User: Which surface of the target does this minibinder cover? The target is a bacterial PIN domain-containing protein.

Target sequence: MSQLLLDTHSFLWWLENDAALGERARAEIACAENPVFVSAASFWEIGTKRSPGKLEAPGDLQDVLSEDNFLGLPLQVAHAALAGVLPLHHRGPFDRMLVAQSMIEDLPLVTADRQLHVYDIPILDACS

Starting binder sequence: SLDELKGFPLEDPNGAALALIFLGAELIGAKITDKEEVEKAKEVFKKILEKNKDYLKEEFPDEVEFFEEFIKQ

Co-folded model of the target and the binder:
Amino acid sequence: MSQLLLDTHSFLWWLENDAALGERARAEIACAENPVFVSAASFWEIGTKRSPGKLEAPGDLQDVLSEDNFLGLPLQVAHAALAGVLPLHHRGPFDRMLVAQSMIEDLPLVTADRQLHVYDIPILDACS
Amino acid sequence: SLDELKGFPLEDPNGAALALIFLGAELIGAKITDKEEVEKAKEVFKKILEKNKDYLKEEFPDEVEFFEEFIKQ
Repeated sequence: MSQLLLDTHSFLWWLENDAALGERARAEIACAENPVFVSAASFWEIGTKRSPGKLEAPGDLQDVLSEDNFLGLPLQVAHAALAGVLPLHHRGPFDRMLVAQSMIEDLPLVTADRQLHVYDIPILDACS
Repeated sequence: SLDELKGFPLEDPNGAALALIFLGAELIGAKITDKEEVEKAKEVFKKILEKNKDYLKEEFPDEVEFFEEFIKQ
């Protein structure tokens, strides 16, 4: 059992009941004994880049978190500061912010992106 | 809080991008309706954009557009 941080795509796949989210990952996320966090950075990313069609069922992301008993994870300046010194692989700053939160908050990251393994954090494969 | 960005390396493009993400997350996650906090957020956005406008418009066009509309209100 472990606390989980969803990356933006894993959160969207969960909301959309998308088959891309693997059976094992879905079971871990659905497990009531695993607290599941969604970053404020993911809310921001969804709101600005993927608004049309990304959250087809829910209109309010905060209501969605409450419905699934997910917890919002606020950003702190320490998260941004660490993200700023992470090695710049070809990943965007949203991804680096999530990695920094995973490191600081000690939360395994749920992601399908194998390239994030370079940051040496605990990862649950979203496709597993 | 928005005050936590004081001293953040906004002149560095990477720092500016992360500050923009932080600002957006504060606005969206906090459901800010307090007039004083809204005005503070507008001033922070202007500072973030000041040194890295071309970079931010190129790499984060939707986020910049959101805030450019936000500050008009």

Expert: It covers a largely hydrophobic surface of helices and loops. Every structure and outcome discussed here is a computed prediction, not an experimental measurement.

The binder's first helix lays L18, I21, F22 and A25 across target A40, L75, V77, P93, F94 and M97, while binder N14 hydrogen-bonds to target R96 and the G84 backbone. From the binder's fourth helix, E63, F66 and F67 gather around target W44.

User: Call the best design so far the parent sequence, and make each variant from it. True or false: F8->N + A25->G + E63->A would cost the binder some binding.

Expert: True, predicted binding falls sharply. In the parent sequence, loop residue F8 rests on target A80, A25 on target A40 and L75, and E63 hydrogen-bonds to target T48 and pairs with target K49. The variant has no reliable modelled placement. Each replacement trims a contacting side chain, but their effects cannot be separated.

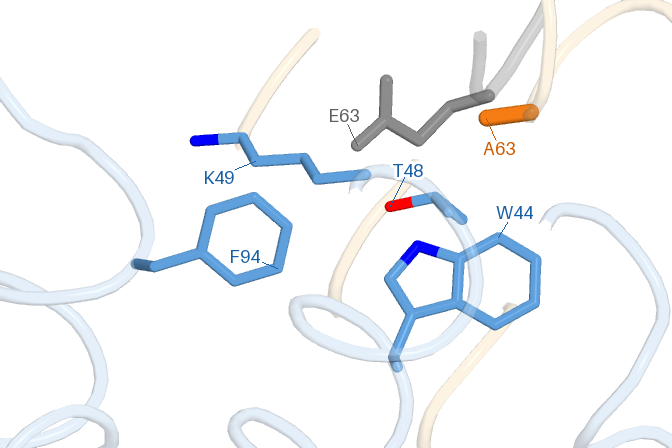
E63->A is shown with target W44, T48, K49 and F94, with the old side chain gray, the new one orange and target residues blue. Throughout, dashed lines are the polar contacts of just the one model drawn; the text follows the consensus of the predictions, so the two can differ.

User: Should E26->Q be avoided?

Expert: No, it boosts predicted binding. On the first helix, E26 only grazes target L75, whereas Q26 hydrogen-bonds to its backbone. An amide can donate a hydrogen bond where a carboxylate cannot, which probably explains the gain. This variant becomes the parent sequence.

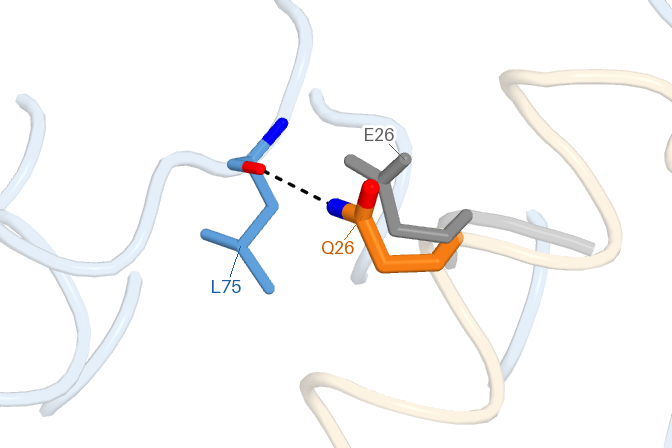
E26->Q is shown beside target L75.

User: Is I28->K + F66->T a gain-of-affinity change?

Expert: No, it reduces predicted affinity. Both positions still touch target W44. K28, on the first helix, trades target L55 for E56, and T66 gains a hydrogen bond to the target G53 backbone. These contacts may not repay the loss of two hydrophobic side chains beside the tryptophan.

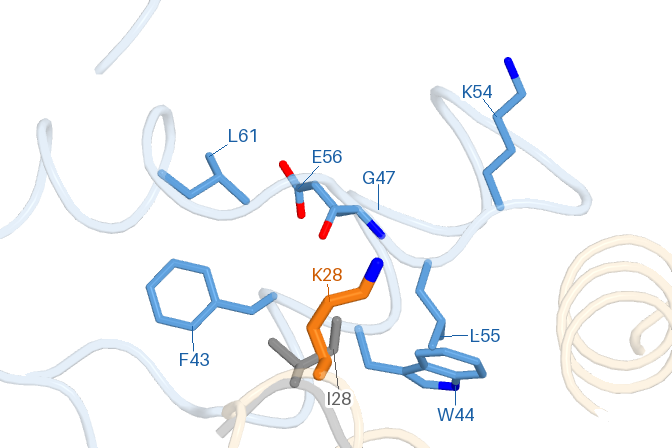
I28->K is shown with target residues including W44, L55 and E56.

User: True or false: N14->F + L18->W + E63->Y would weaken binding.

Expert: True, much of the computed binding is lost. No dependable pose emerges. The parent's L18 fits against target A83, P93 and M97, while N14 and E63 supply hydrogen bonds, so large aromatics may both crowd the interface and disrupt its polar pairings.

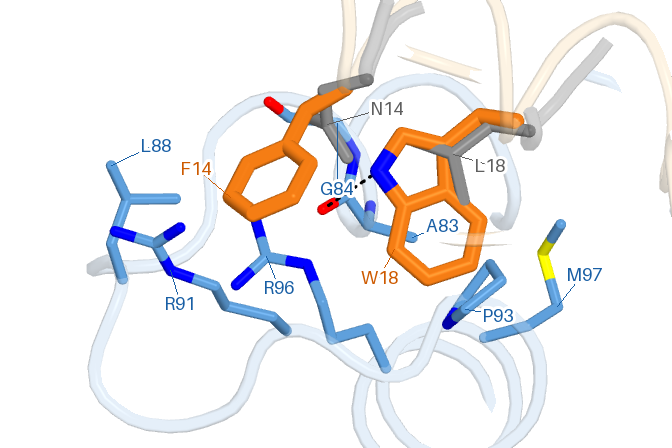
L18->W and N14->F are shown with target residues including A83, G84, P93, R96 and M97.

User: Should Q26->M be avoided?

Expert: Yes, predicted binding drops. Methionine loses the hydrogen bond to the target L75 backbone and finds no lasting contact. Since it resembles glutamine in length, the amide seems to be what matters.

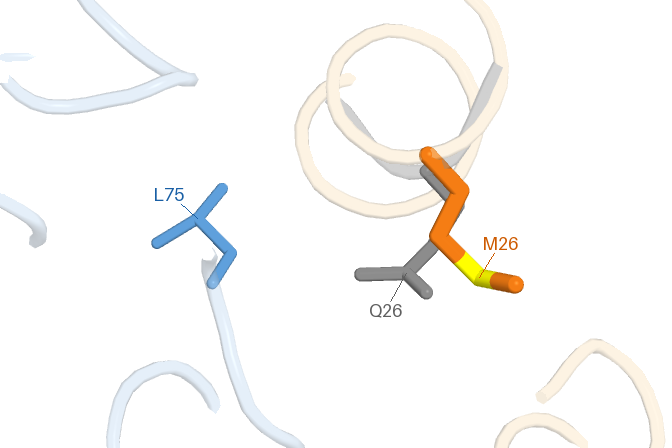
Q26->M is shown beside target L75.

User: Does A25->E + D62->Y raise affinity?

Expert: No, expected affinity falls steeply. The parent's A25 sits against target A40 and L75, and D62, on the fourth helix, against target T48 and K49. The variant cannot be placed with confidence. A charge in alanine's small hydrophobic site is a plausible cause, though Y62 may contribute.

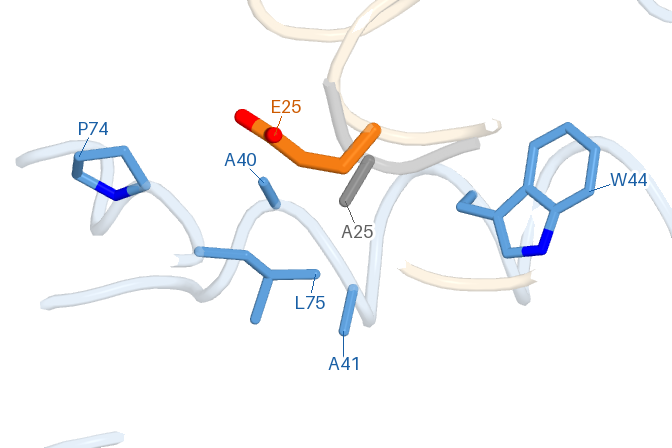
A25->E is shown with target A40, A41, W44, P74 and L75.

User: True or false: A17->V + F22->V would cost some binding.

Expert: False; predicted binding is about the same. Both lie on the first helix, where V17 keeps target P93 and V22 exchanges target V77 for A80. Binder F45 and F70 gain contact with target W44 as D62 and E63 lose packing, so the changes may cancel. The parent sequence stays.

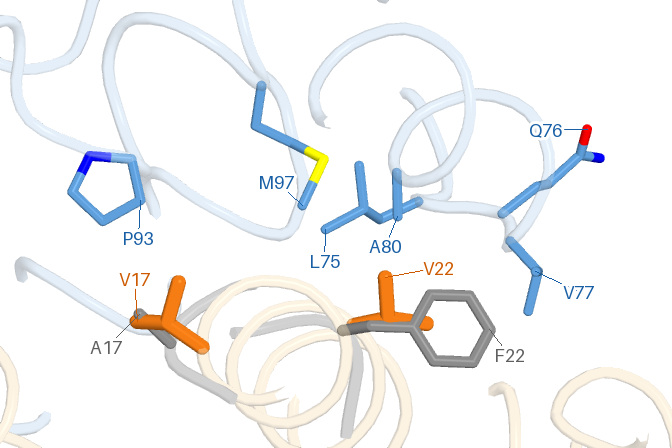
F22->V and A17->V are shown with target L75, Q76, V77, A80, P93 and M97.

User: Should A17->I + F22->L + I28->V be avoided?

Expert: No, modelled binding improves. I17 stays on target P93, L22 keeps target L75, Q76 and V77 while adding A80, and V28 keeps target W44 but leaves L55. Binder I21 and F45 also reach target W44, although N14 loses its bond to target G84. The aliphatic side chains may seat the helix better, but none can be credited alone. All three enter the parent sequence.

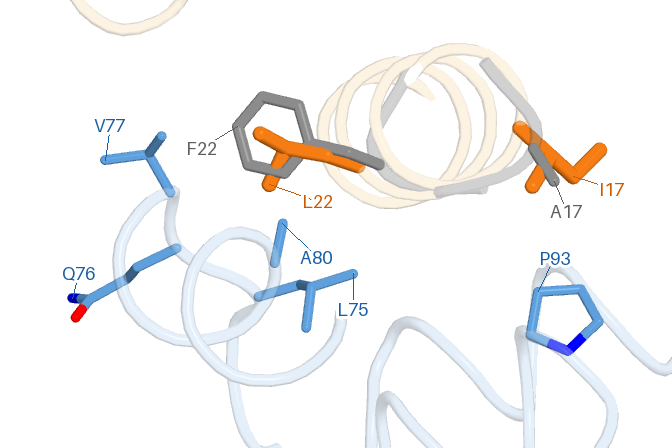
F22->L and A17->I are shown with target L75, Q76, V77, A80 and P93.

User: Is F45->N a gain-of-affinity replacement?

Expert: No, it greatly reduces predicted affinity. F45, on the binder's second helix, leans on target W44, whereas asparagine makes no stable contact. Binder I21 and F66 also leave that tryptophan, and a new salt bridge from binder E59 to target R91 does not compensate. The phenyl ring probably organizes the surrounding hydrophobic cluster.

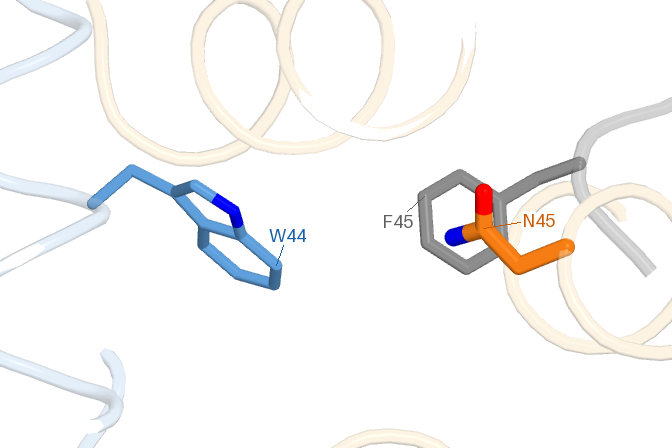
F45->N is shown beside target W44.

User: True or false: L20->W would sacrifice binding.

Expert: True, the predicted loss is large. Either side chain at this first-helix position only brushes target W44, but with tryptophan, binder I21 loses target W44 and binder F67 loses target T48. The bulk may disturb neighboring packing.

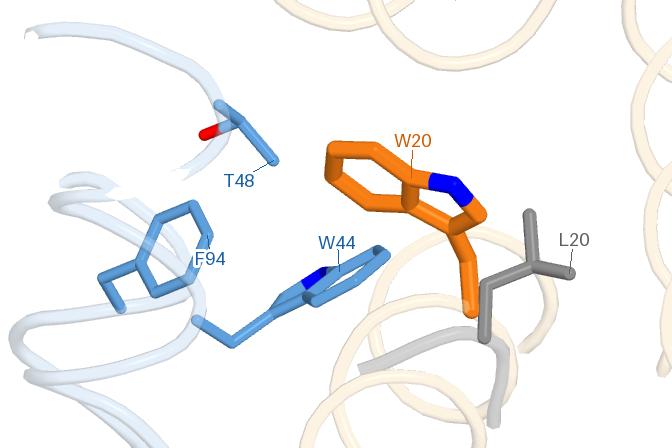
L20->W is shown with target W44, T48 and F94.

User: Should F8->Y + N14->K + F66->E be avoided?

Expert: Yes, computed binding declines. Y8 keeps target A80 but loses A81, K14 gives up the hydrogen bond to target R96, and E66 leaves target W44 while touching T48 and K49. Lysine near an arginine and the loss of aromatic packing could each be costly.

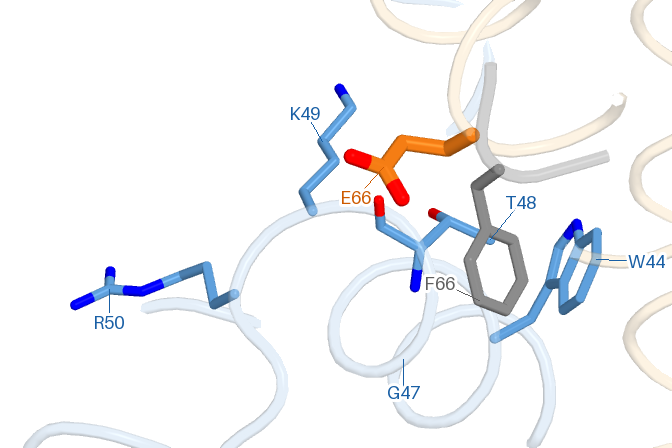
F66->E is shown with target W44, G47, T48, K49 and R50.

User: Does I21->K + K31->T improve affinity?

Expert: No, predicted affinity is much lower. I21 lies amid target W44, P93, F94 and M97. Lysine loses the methionine contact and brings a charge into that nonpolar patch. This seems the likelier cause, since binder loop position 31 merely shifts a faint contact from target Q76 to P74.

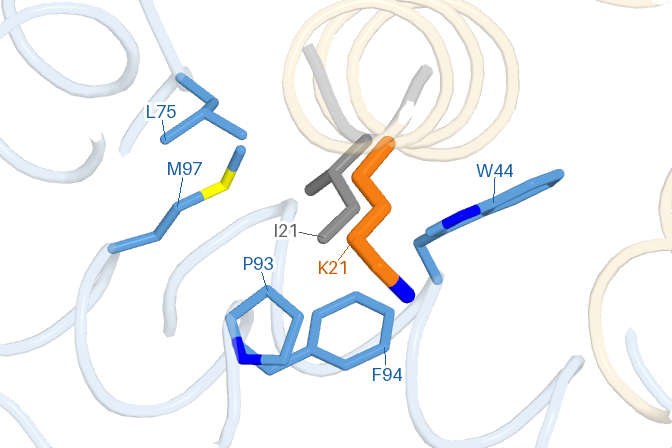
I21->K is shown with target W44, L75, P93, F94 and M97.

User: True or false: E4->D + G24->I + F66->L would cost binding.

Expert: True, predicted binding weakens. Loop residue D4 retains target V77, and L66 retains target W44. On the first helix, I24 presses on the same tryptophan, which glycine scarcely reaches, while binder I21 and F45 lose it. The added side chain may displace more useful contacts.

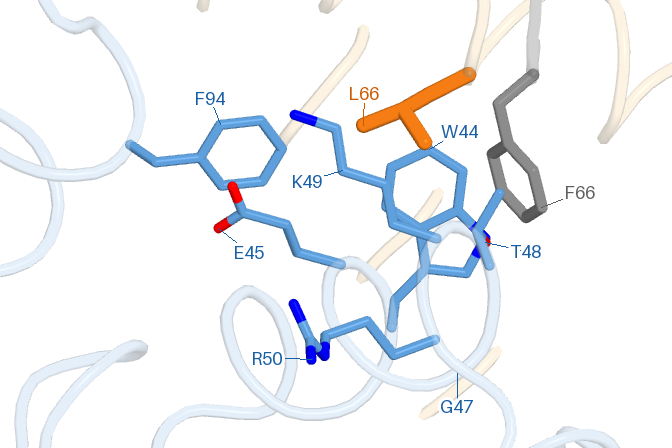
F66->L is shown with target residues including W44, G47, T48 and K49.

User: Should E4->D + G24->A be avoided?

Expert: Yes, expected binding drops sharply. D4 again keeps target V77 and A24 meets target W44, but binder L22, F45 and F67 lose target A80, W44 and T48, respectively. Glycine may allow a closer fit, though both variants also carry D4. The contacts do not explain why this one suffers more.

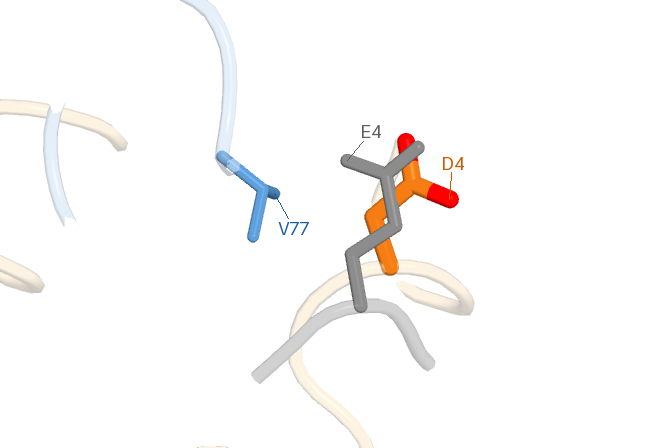
E4->D is shown beside target V77.

User: Is I17->E + K31->E a gain-of-affinity change?

Expert: Yes, predicted affinity improves greatly. E17 preserves the contact with target P93 and adds a salt bridge to target R96, while E31 only skims target P74 and Q76. Elsewhere, binder L5 gains target V77 and V28 gains target A40, though binder I21 and F45 leave target W44. The salt bridge is the most direct explanation, but neither replacement is isolated. Both join the parent sequence.

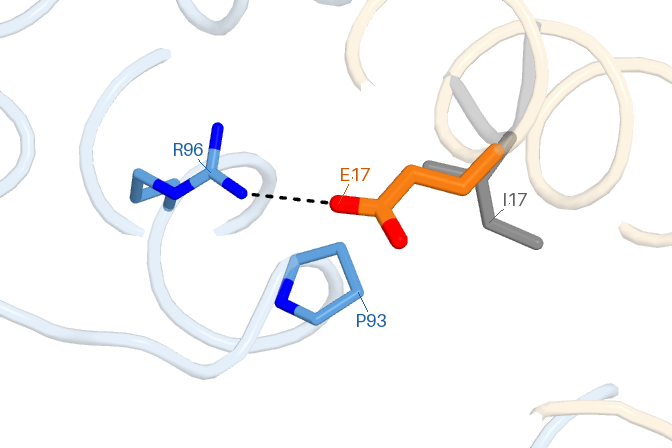
I17->E is shown with target P93 and R96.

User: True or false: L20->A would cost the binder some binding.

Expert: True, modelled binding falls a long way. Like leucine, alanine hardly reaches target W44, and the small shifts elsewhere, such as binder V28 leaving target A40, explain little. As both larger and smaller side chains fare badly, L20 may support the binder's own fold.

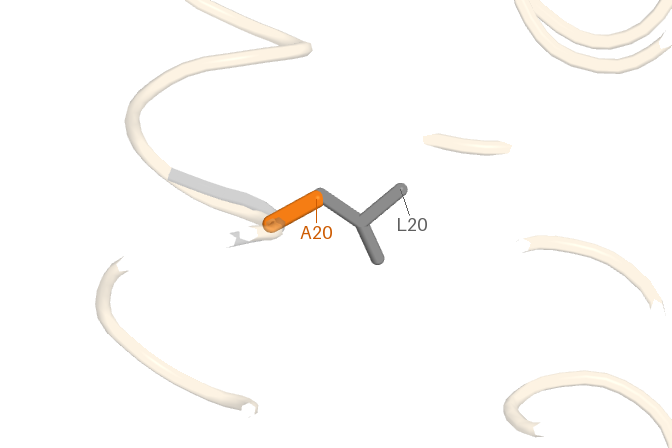
L20->A is shown with no target residue near enough to be drawn.

User: Should L22->V + K51->L be avoided?

Expert: Yes, predicted binding is far weaker. V22 keeps target L75 but loses Q76 and V77, suggesting too short a reach. Binder position 51, in a loop, makes no persistent target contact as either lysine or leucine.

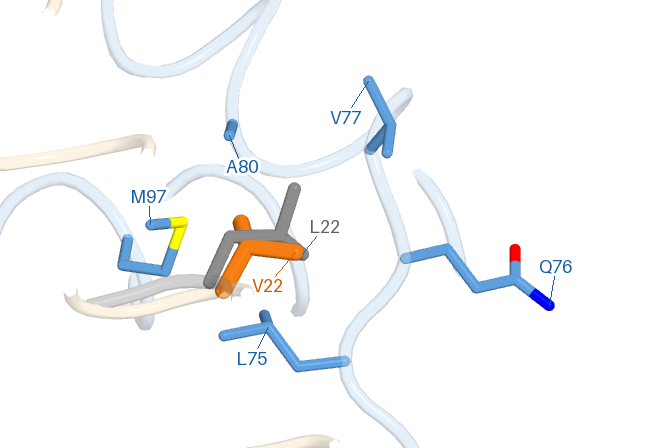
L22->V is shown with target L75, Q76, V77, A80 and M97.

User: Does A25->Y + F60->V increase affinity?

Expert: No, computed affinity falls heavily. The parent's A25 nestles against target A40, A41 and L75, and its loop residue F60 touches target P93. The variant has no trustworthy bound arrangement. Tyrosine probably overfills the alanine's site, although shortening F60 could also matter.

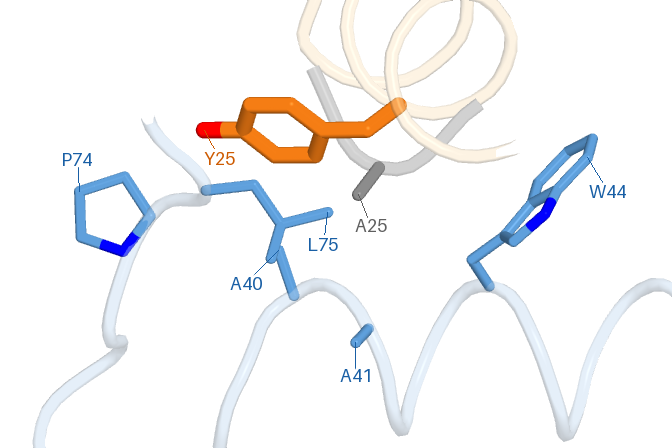
A25->Y is shown with target A40, A41, W44, P74 and L75.

User: True or false: L22->V alone would cost binding.

Expert: True, predicted binding drops, though less than with K51->L, which apparently adds a cost the contacts do not explain. V22 again loses target Q76 and V77. In the earlier, neutral A17->V + F22->V variant, it still reaches target Q76 and A80, so its effect seems to depend on its neighbors.

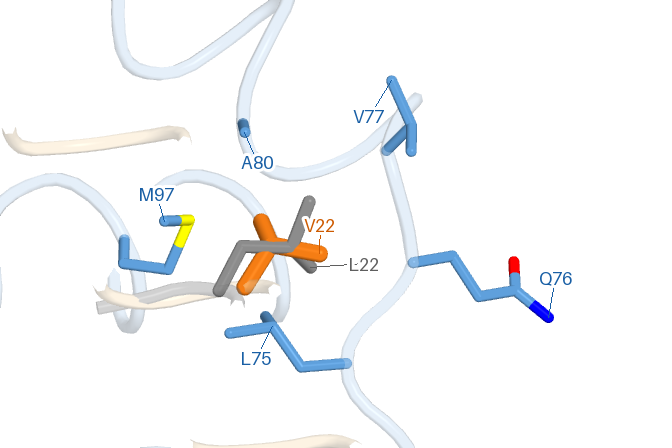
L22->V is shown among target L75, Q76, V77, A80 and M97.

User: Which design comes out best overall?

Expert: The parent sequence carrying A17->E + F22->L + E26->Q + I28->V + K31->E relative to the start. Its predicted binding is far better than the starting binder's, and its interface is modelled with confidence.

Final sequence: SLDELKGFPLEDPNGAELALILLGAQLVGAEITDKEEVEKAKEVFKKILEKNKDYLKEEFPDEVEFFEEFIKQ

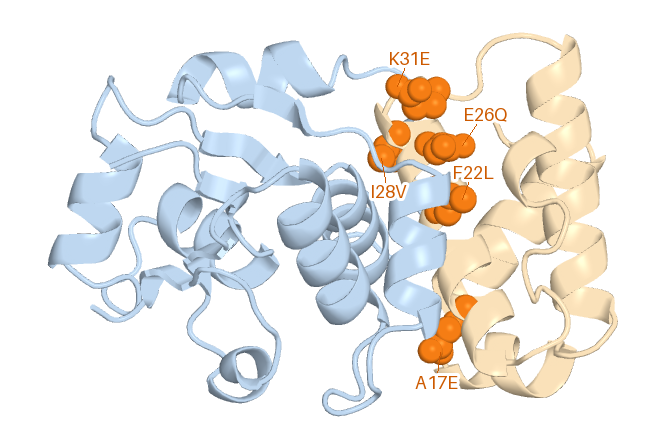
The whole final complex is shown with the target pale blue, the binder pale orange and side chains that differ from the start as orange spheres.

User: What does this target want from a binder?

Expert: The predictions favor a helix with a closely fitted hydrophobic face: L18 and I21 against target P93 and M97, leucine at 22 along target L75 to V77, and a small alanine at 25 against target A40 and A41. Binder V28, F66 and F67 give target W44 nonpolar partners, while binder F8 and F60 add aromatic contacts at target A80 and P93.

They favor polar groups where a partner is available: asparagine at 14 and glutamate at 17 for target R96, glutamine at 26 for the target L75 backbone, and glutamate at 63 near target T48. Of these, only Q26 is supported by single replacements.

They also favor keeping binder L20 and F45, which seem to support the interface indirectly. Variants with a charge at binder position 21, 25, 28 or 66, added bulk at 18, 24 or 25, or glycine at 25 all lose predicted binding, though each carries other replacements that may share the blame.